The starting design is a 64-residue minibinder with three helices, and it lays two of them against the KilA-N domain-containing protein from Enterobacterales.

Target: MANHVMGYGAPKNHSHLAIEGIFVRRDAAGRFCLNDFQRAAGGEERHNPNRWLRSEMAAQLITELTPDMAFAPVDVVRGGINPGTYACKELVYAYAMWISAAFNLKVIRTFDAVQNTMTTLTSDRIQAGVDLSPGLDTT

Starting design: SEGRELGNMIKILLAIAKEDAGESNPARARQTLALRRRLDATDADDLDEIYEIFPELMAVIANN

The two are predicted to dock like this:
């Protein structure tokens, strides 16, 4: 009963995110390379992570995240073997919403659909227009 | 295609969620793998079917 892997064959963590020939690099802090994410999402120049990082929204997100982290939420590596923009998971999610309006809209509608389910259950009568399922707040 | 690109994005997000769950949350790791299998079985050109996984995708991501 030594250590065992869940039969996934994952090595120490280098090819864990390889998807259809796209490899998402990670740095020592466990941050994810946004440039590899950009490539997986179509590789469009307008989605360059540096453009996103210059936005006021990205700067504000980084400010909000910084007190909660033992490392910088983002690190820009310009040289060496693995140059790129490395971001924590929350910034990866925000970046995905920025590059894909379809993904962003679906996220919004998924939250709305939970609320619509509660509304449908009570639409015939005013049962508890105030009961917005606590499950929405477990973030 | 747009569906392939969306699928690639979702696969990366699932891999992040699985790694974040680690060994301390095997239920979430199992959910992540189940969603990956559903996505792999989906035709990349069928955007509606890809979108059908979003409620569970959001639950897995939000719980991290």

The binder's first helix makes most of the contact. Its M9, I12, L13 and I16 cover a largely hydrophobic target surface that includes V24, F32, F37, V92, Y93, A96 and F103, while its E19 and D20 form salt bridges with the target's R26 and K89. From the third helix, Y51, F54, P55 and M58 line the target helix running from F103 to F111, and I61 rests on target Y93.

All the structures and binding effects here are computed, not measured. Each variant is built from, and compared with, the working design, meaning the best one so far. Swaps always refer to binder residues.

What happens with L6I and F54P?

Prediction: The pair is expected to impair binding. In the starting design, L6 leans on target F103, and F54 on target F103 and K106. The model cannot place the variant reliably, so its new contacts are unknown. Proline removes an aromatic ring and a backbone hydrogen-bond donor from the third helix, a plausible cost, though the branching of isoleucine could matter too.

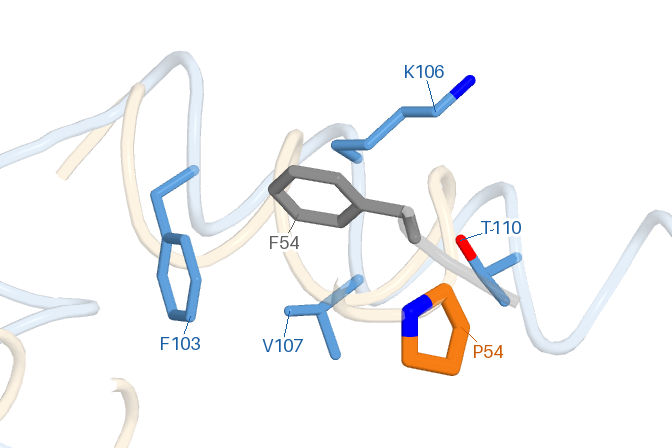
F54P overlaid on the earlier design's pose near target F103, K106, V107 and T110, with the old side chain gray, the new one orange and target residues blue. These views use one predicted model apiece and draw its polar contacts as dashes; the text goes by what most predictions agree on, which may be fewer bonds.

How about Y51H with P55N?

Prediction: This variant is less likely to bind, by the model. Y51 lies against target K106 and P55 against target T110, and no dependable pose emerges once they are replaced. A smaller, more polar ring and an amide may cover this target helix less well. The starting design remains the working design.

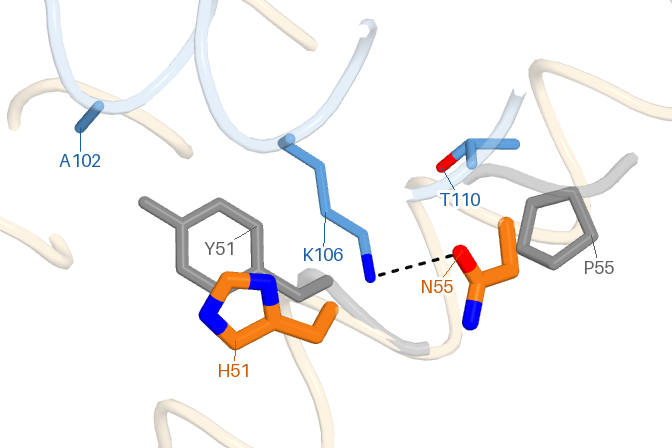
Y51H and P55N beside target A102, K106 and T110.

What do E52R, F54W and N63R do together?

Prediction: They are predicted to strengthen binding greatly, and all three enter the working design. The binder settles into a different pose. Where F54 lay on target F103 and K106, W54 lies on target S100 and hydrogen-bonds to N104, something phenylalanine's ring cannot do. Binder L13 trades target F103 for A96, I16 gains Y93 and Y51 gains V107, while M9 lets go of A96 and S100.

Positions 52 and 63 have no lasting target contact before or after, although the arginines make the binder more positive. The new seating may explain the gain, but no single swap can be credited.

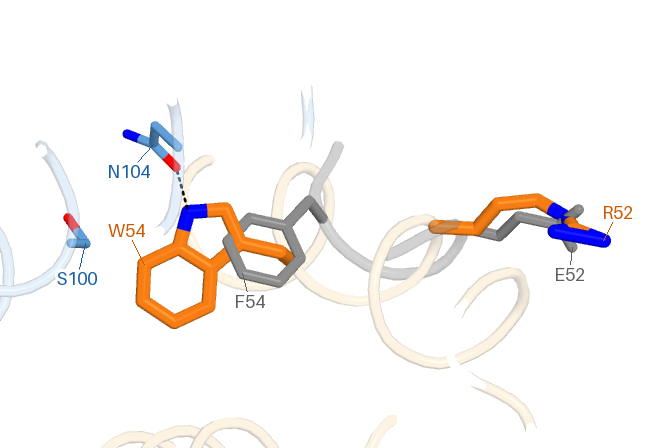
F54W and E52R, with the old binder overlaid on the new pose and target S100 and N104 drawn.

What comes of E2I, N8F and L13V?

Prediction: The combination is predicted to be strongly deleterious, and it yields no trustworthy pose. All three positions touch the target in the working design: E2 meets K106, N8 hydrogen-bonds to the backbone of A40, and L13 fits against F37, Y93 and A96. Phenylalanine cannot supply that hydrogen bond, and valine is shorter than leucine and less comfortable in a helix. Any of these changes could contribute.

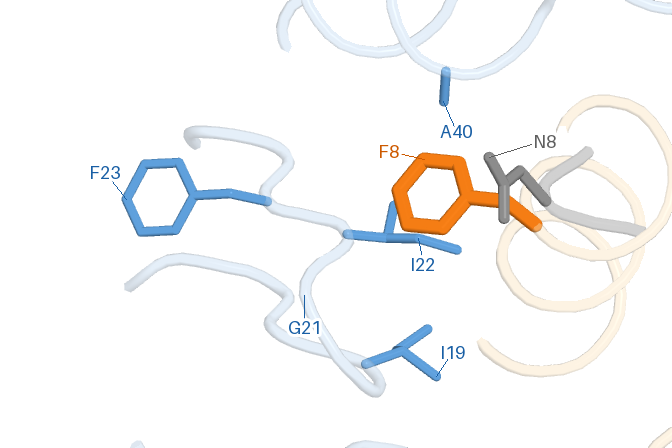
N8F overlaid on the earlier design's pose, near target I19, I22, F23 and A40.

And E5D with R36M?

Prediction: The model expects much weaker binding. Binder E5 sits against target A41 and G42, while R36, in the second helix, only grazes target I19 and E20. Aspartate is a poorer helix former than glutamate, and methionine removes a positive charge near an acidic target residue. With no reliable pose for the variant, these remain guesses.

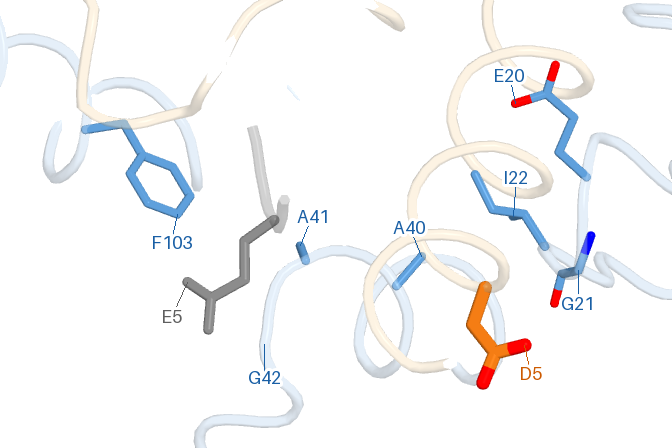
E5D overlaid on the earlier design's pose, near target A40, A41, G42 and F103.

Where do L13Y and D20E lead?

Prediction: They are predicted to impair binding severely, and the model again finds no convincing placement. L13 occupies the space beside target F37, Y93 and A96, where tyrosine may be too bulky or its hydroxyl unwelcome. Binder D20 forms a salt bridge with target K89, and glutamate keeps the charge but extends its reach, which could upset the geometry.

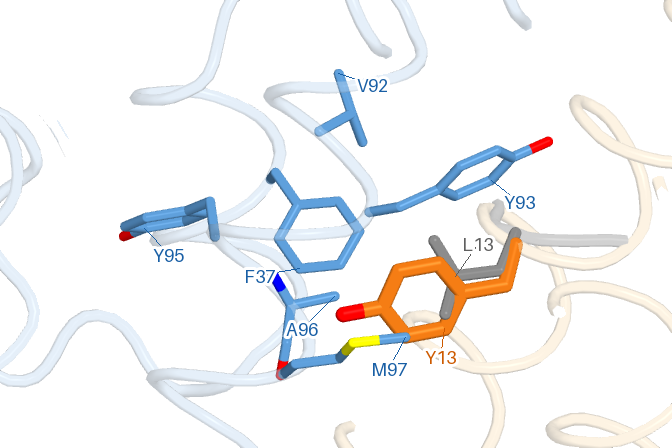
L13Y overlaid on the earlier design's pose, among target F37, V92, Y93 and A96.

What is the effect of R36K and D40L?

Prediction: This variant is far less likely to bind, by the model. Binder D40 sits near the like charge of target E20, and L40 instead makes a hydrophobic contact with target I19, which looks like a sensible trade. K36 loses arginine's faint contact with those target residues, and the whole pose moves. The local contacts do not explain so large a drop.

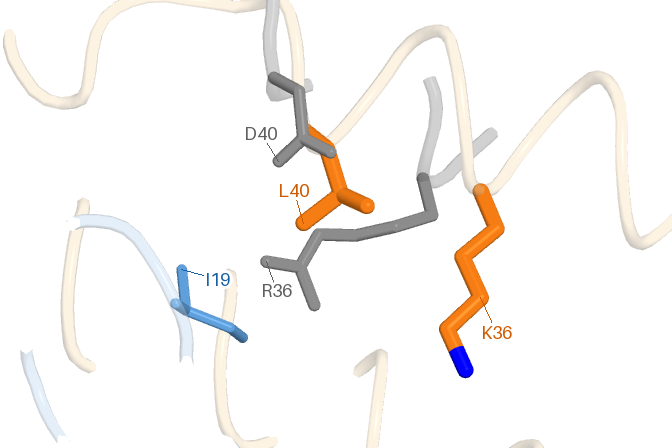
R36K and D40L near target I19, with the old binder overlaid on the new pose.

How do E5G and P55L fare?

Prediction: They are expected to improve binding, and both are carried forward. Binder E5 had pressed on target A41 and G42, whereas G5 just brushes A40 and A41. Position 55 has no persistent target contact in this pose, as proline or leucine. Next door, W54 gains target A96 and gives up its hydrogen bond to N104.

Replacing proline may make the third helix more regular, and removing glutamate may spare a charge from lying against a surface with no partner for it. Either could account for the benefit.

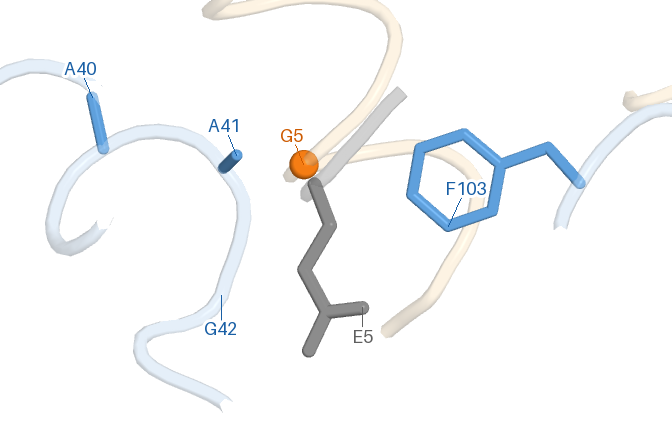
E5G beside target A40, A41, G42 and F103.

What about T32L and W54F?

Prediction: The pair is predicted to be beneficial and joins the working design. Restored to phenylalanine, position 54 keeps target A96 and S100 and adds M97. Binder M9 regains target A96, and A15 picks up target I19 as K11 leaves it. Position 32 stays clear of the target, so any effect of leucine is probably through the binder's fold. Tryptophan appears unnecessary for holding this seating, and the smaller ring may fit it better.

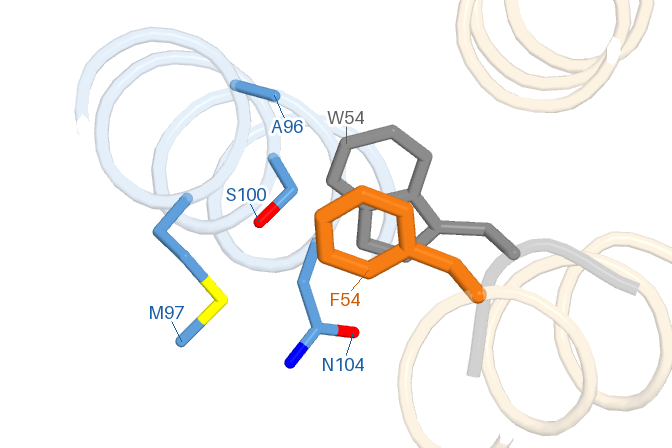
W54F with target A96, M97, S100 and N104.

What follows from D48S and V60E?

Prediction: Binding is predicted to strengthen, so the working design takes both swaps. D48 had no regular target contact, and S48 only skims target V107. Position 60 stays off the interface, while binder M58 gains target Y93. Removing a charge near a hydrophobic target residue and putting one on the binder's outside is reasonable chemistry, but the contacts explain little here.

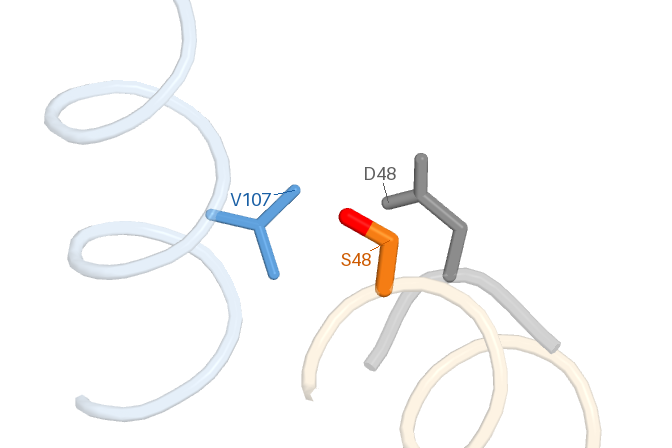
D48S beside target V107.

How does the model respond to G5F and R36T?

Prediction: The pair is predicted to be roughly neutral, and the working design is unchanged. F5 rests on target A41, G42 and F103, in a spot that glycine hardly touched. T36, meanwhile, loses the salt bridge that R36 by now makes with target E20. A gain and a loss may cancel, or neither may matter much. There does seem to be room for a ring at position 5.

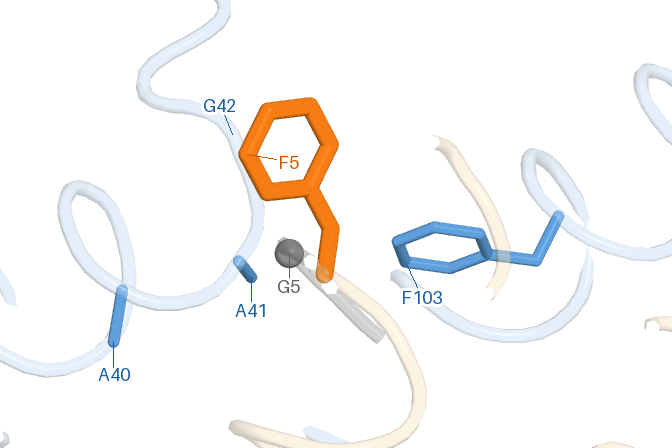
G5F near target A40, A41, G42 and F103.

What happens with N8I and L47N?

Prediction: They are expected to weaken binding sharply. Binder I8 still touches target A40, but loses asparagine's hydrogen bond to its backbone and the contact with target I22. L47 had covered target V107, whereas N47 only glances off F103. Binder K11, I16 and F54 also lose target I22, V92 and A96, respectively. Each swap seems to mismatch its site, putting a hydrocarbon by a polar backbone group or an amide by a hydrophobic patch.

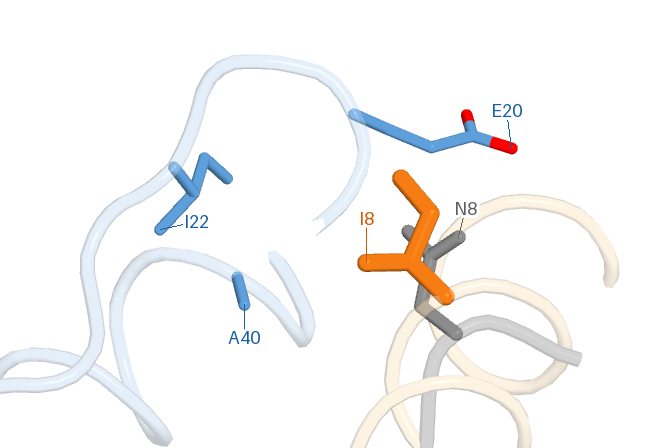
N8I with target E20, I22 and A40.

And I12Y with E19D?

Prediction: This pair is predicted to be highly deleterious. Binder Y12 keeps isoleucine's contacts with target I22, V24 and F37 and adds F23, with a hydrogen bond to its backbone. D19 preserves the salt bridge to target R26, and binder I16 gains target V24 and F37.

However, M9 loses target F37, and K11 loses both target I22 and its salt bridge with target E20. The larger ring or the shorter acid may pull the first helix out of position, at a cost the new contacts do not repay.

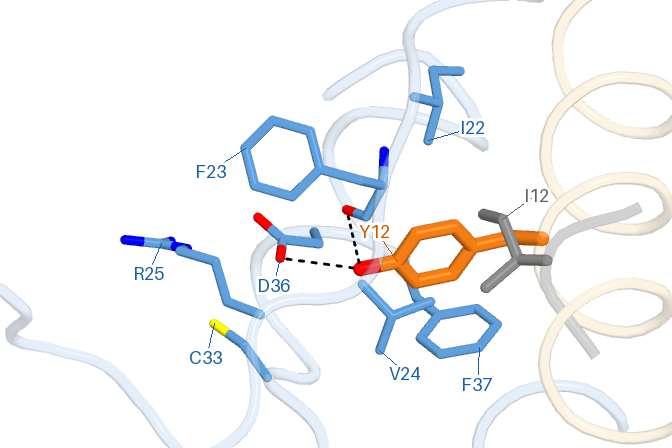
I12Y among target I22, F23, V24 and F37.

What do L47M and I61G do?

Prediction: They make the design less likely to bind, by the model. Binder M47 gives up leucine's hold on target V107 for a faint touch on F103, and G61 has no side chain to replace isoleucine against target Y93. Both swaps thin the third helix's hydrophobic contact, and glycine may also loosen its end.

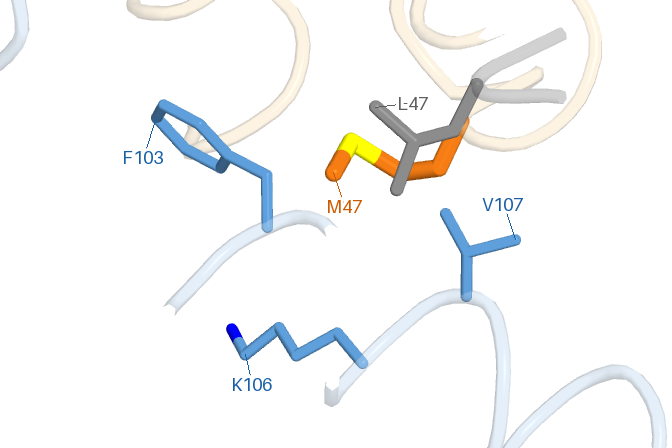
L47M near target F103, K106 and V107.

How about L6R and I16V?

Prediction: They are predicted to impair binding substantially. Binder R6 still lies on target F103, but brings a charge where leucine was nonpolar. V16 retains target F32, K89 and Y93 while losing L17 and V92, suggesting that isoleucine's extra carbon helps fill the site. Binder E2, M9 and F54 also slip off target F103, A41 and A96, respectively.

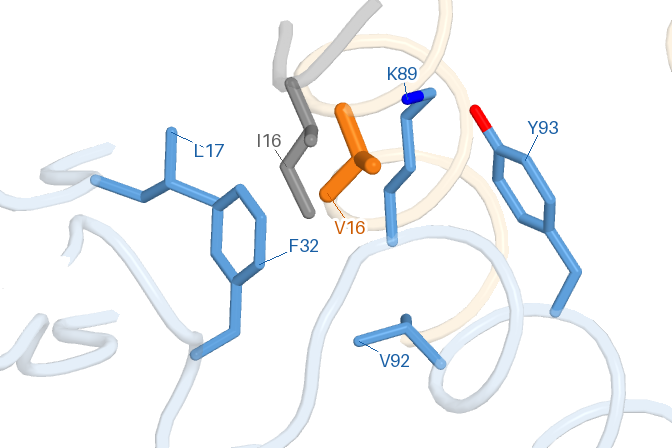
I16V among target L17, F32, K89, V92 and Y93.

What comes of L6N and M9L?

Prediction: The model expects a large loss of binding. Binder N6 scarcely reaches target F103, which leucine covered. M9 spanned target F37, A41, A96, I99 and F103, but L9 keeps only F37 and I99, perhaps because a branched side chain cannot follow methionine's long, flexible path. Binder K11 and I12 move from target I22 to I19, and E2 loses target F103.

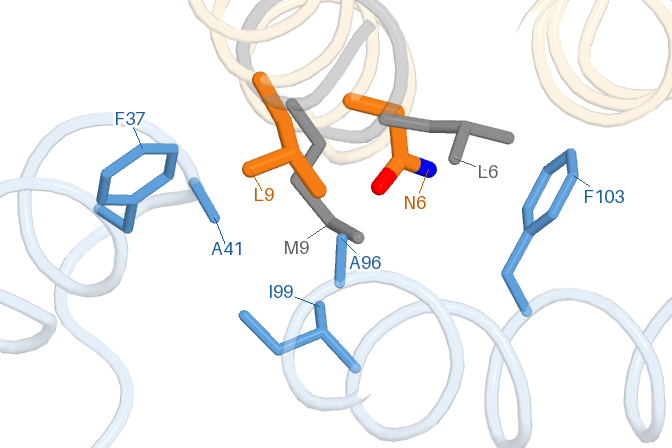
M9L and L6N with target F37, A41, A96, I99 and F103.

The best design overall is the one reached with D48S and V60E. It differs from the start by E5G, T32L, D48S, E52R, P55L, V60E and N63R, with position 54 back at phenylalanine. It is predicted to bind far better than the start, and the model is confident in its interface.

Final design: SEGRGLGNMIKILLAIAKEDAGESNPARARQLLALRRRLDATDADDLSEIYRIFLELMAEIARN

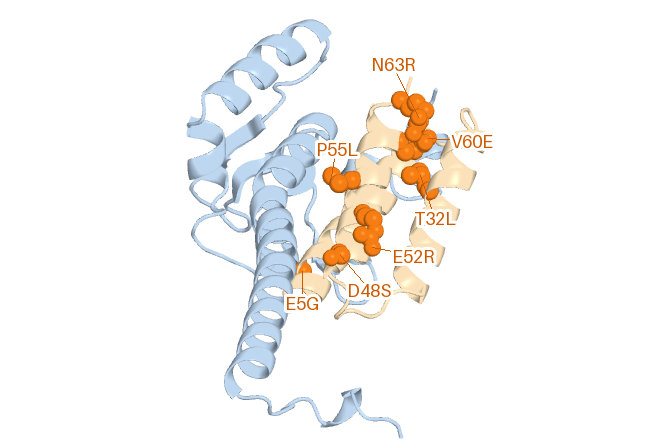
The final complex, with the target pale blue, the binder pale orange and side chains that differ from the start as orange spheres.

Since the swaps came in groups, the preferences at individual positions are inferences. The predictions favor a first helix with closely fitted hydrophobic side chains: L6 on target F103, flexible M9 reaching from F37 to F103, I12 on I22 and V24, L13 between F37, Y93 and A96, and I16 against L17, F32 and V92. Around these, they favor binder N8 for its hydrogen bond to the backbone of target A40, acids E19 and D20 facing target R26 and K89, and E2 and K11 paired with target K106 and E20.

On the third helix, the favored pattern is L47 on target V107, Y51 on F103 and N104, an aromatic ring at 54 over A96 and S100, and M58 and I61 on Y93. Position 5 appears to accept glycine or phenylalanine. The predictions argue against proline at 54, polar or charged replacements for L6 and L47, stripping away I61, and resizing or reshaping the side chains at 9, 12, 13 and 16, even when a replacement adds contacts of its own.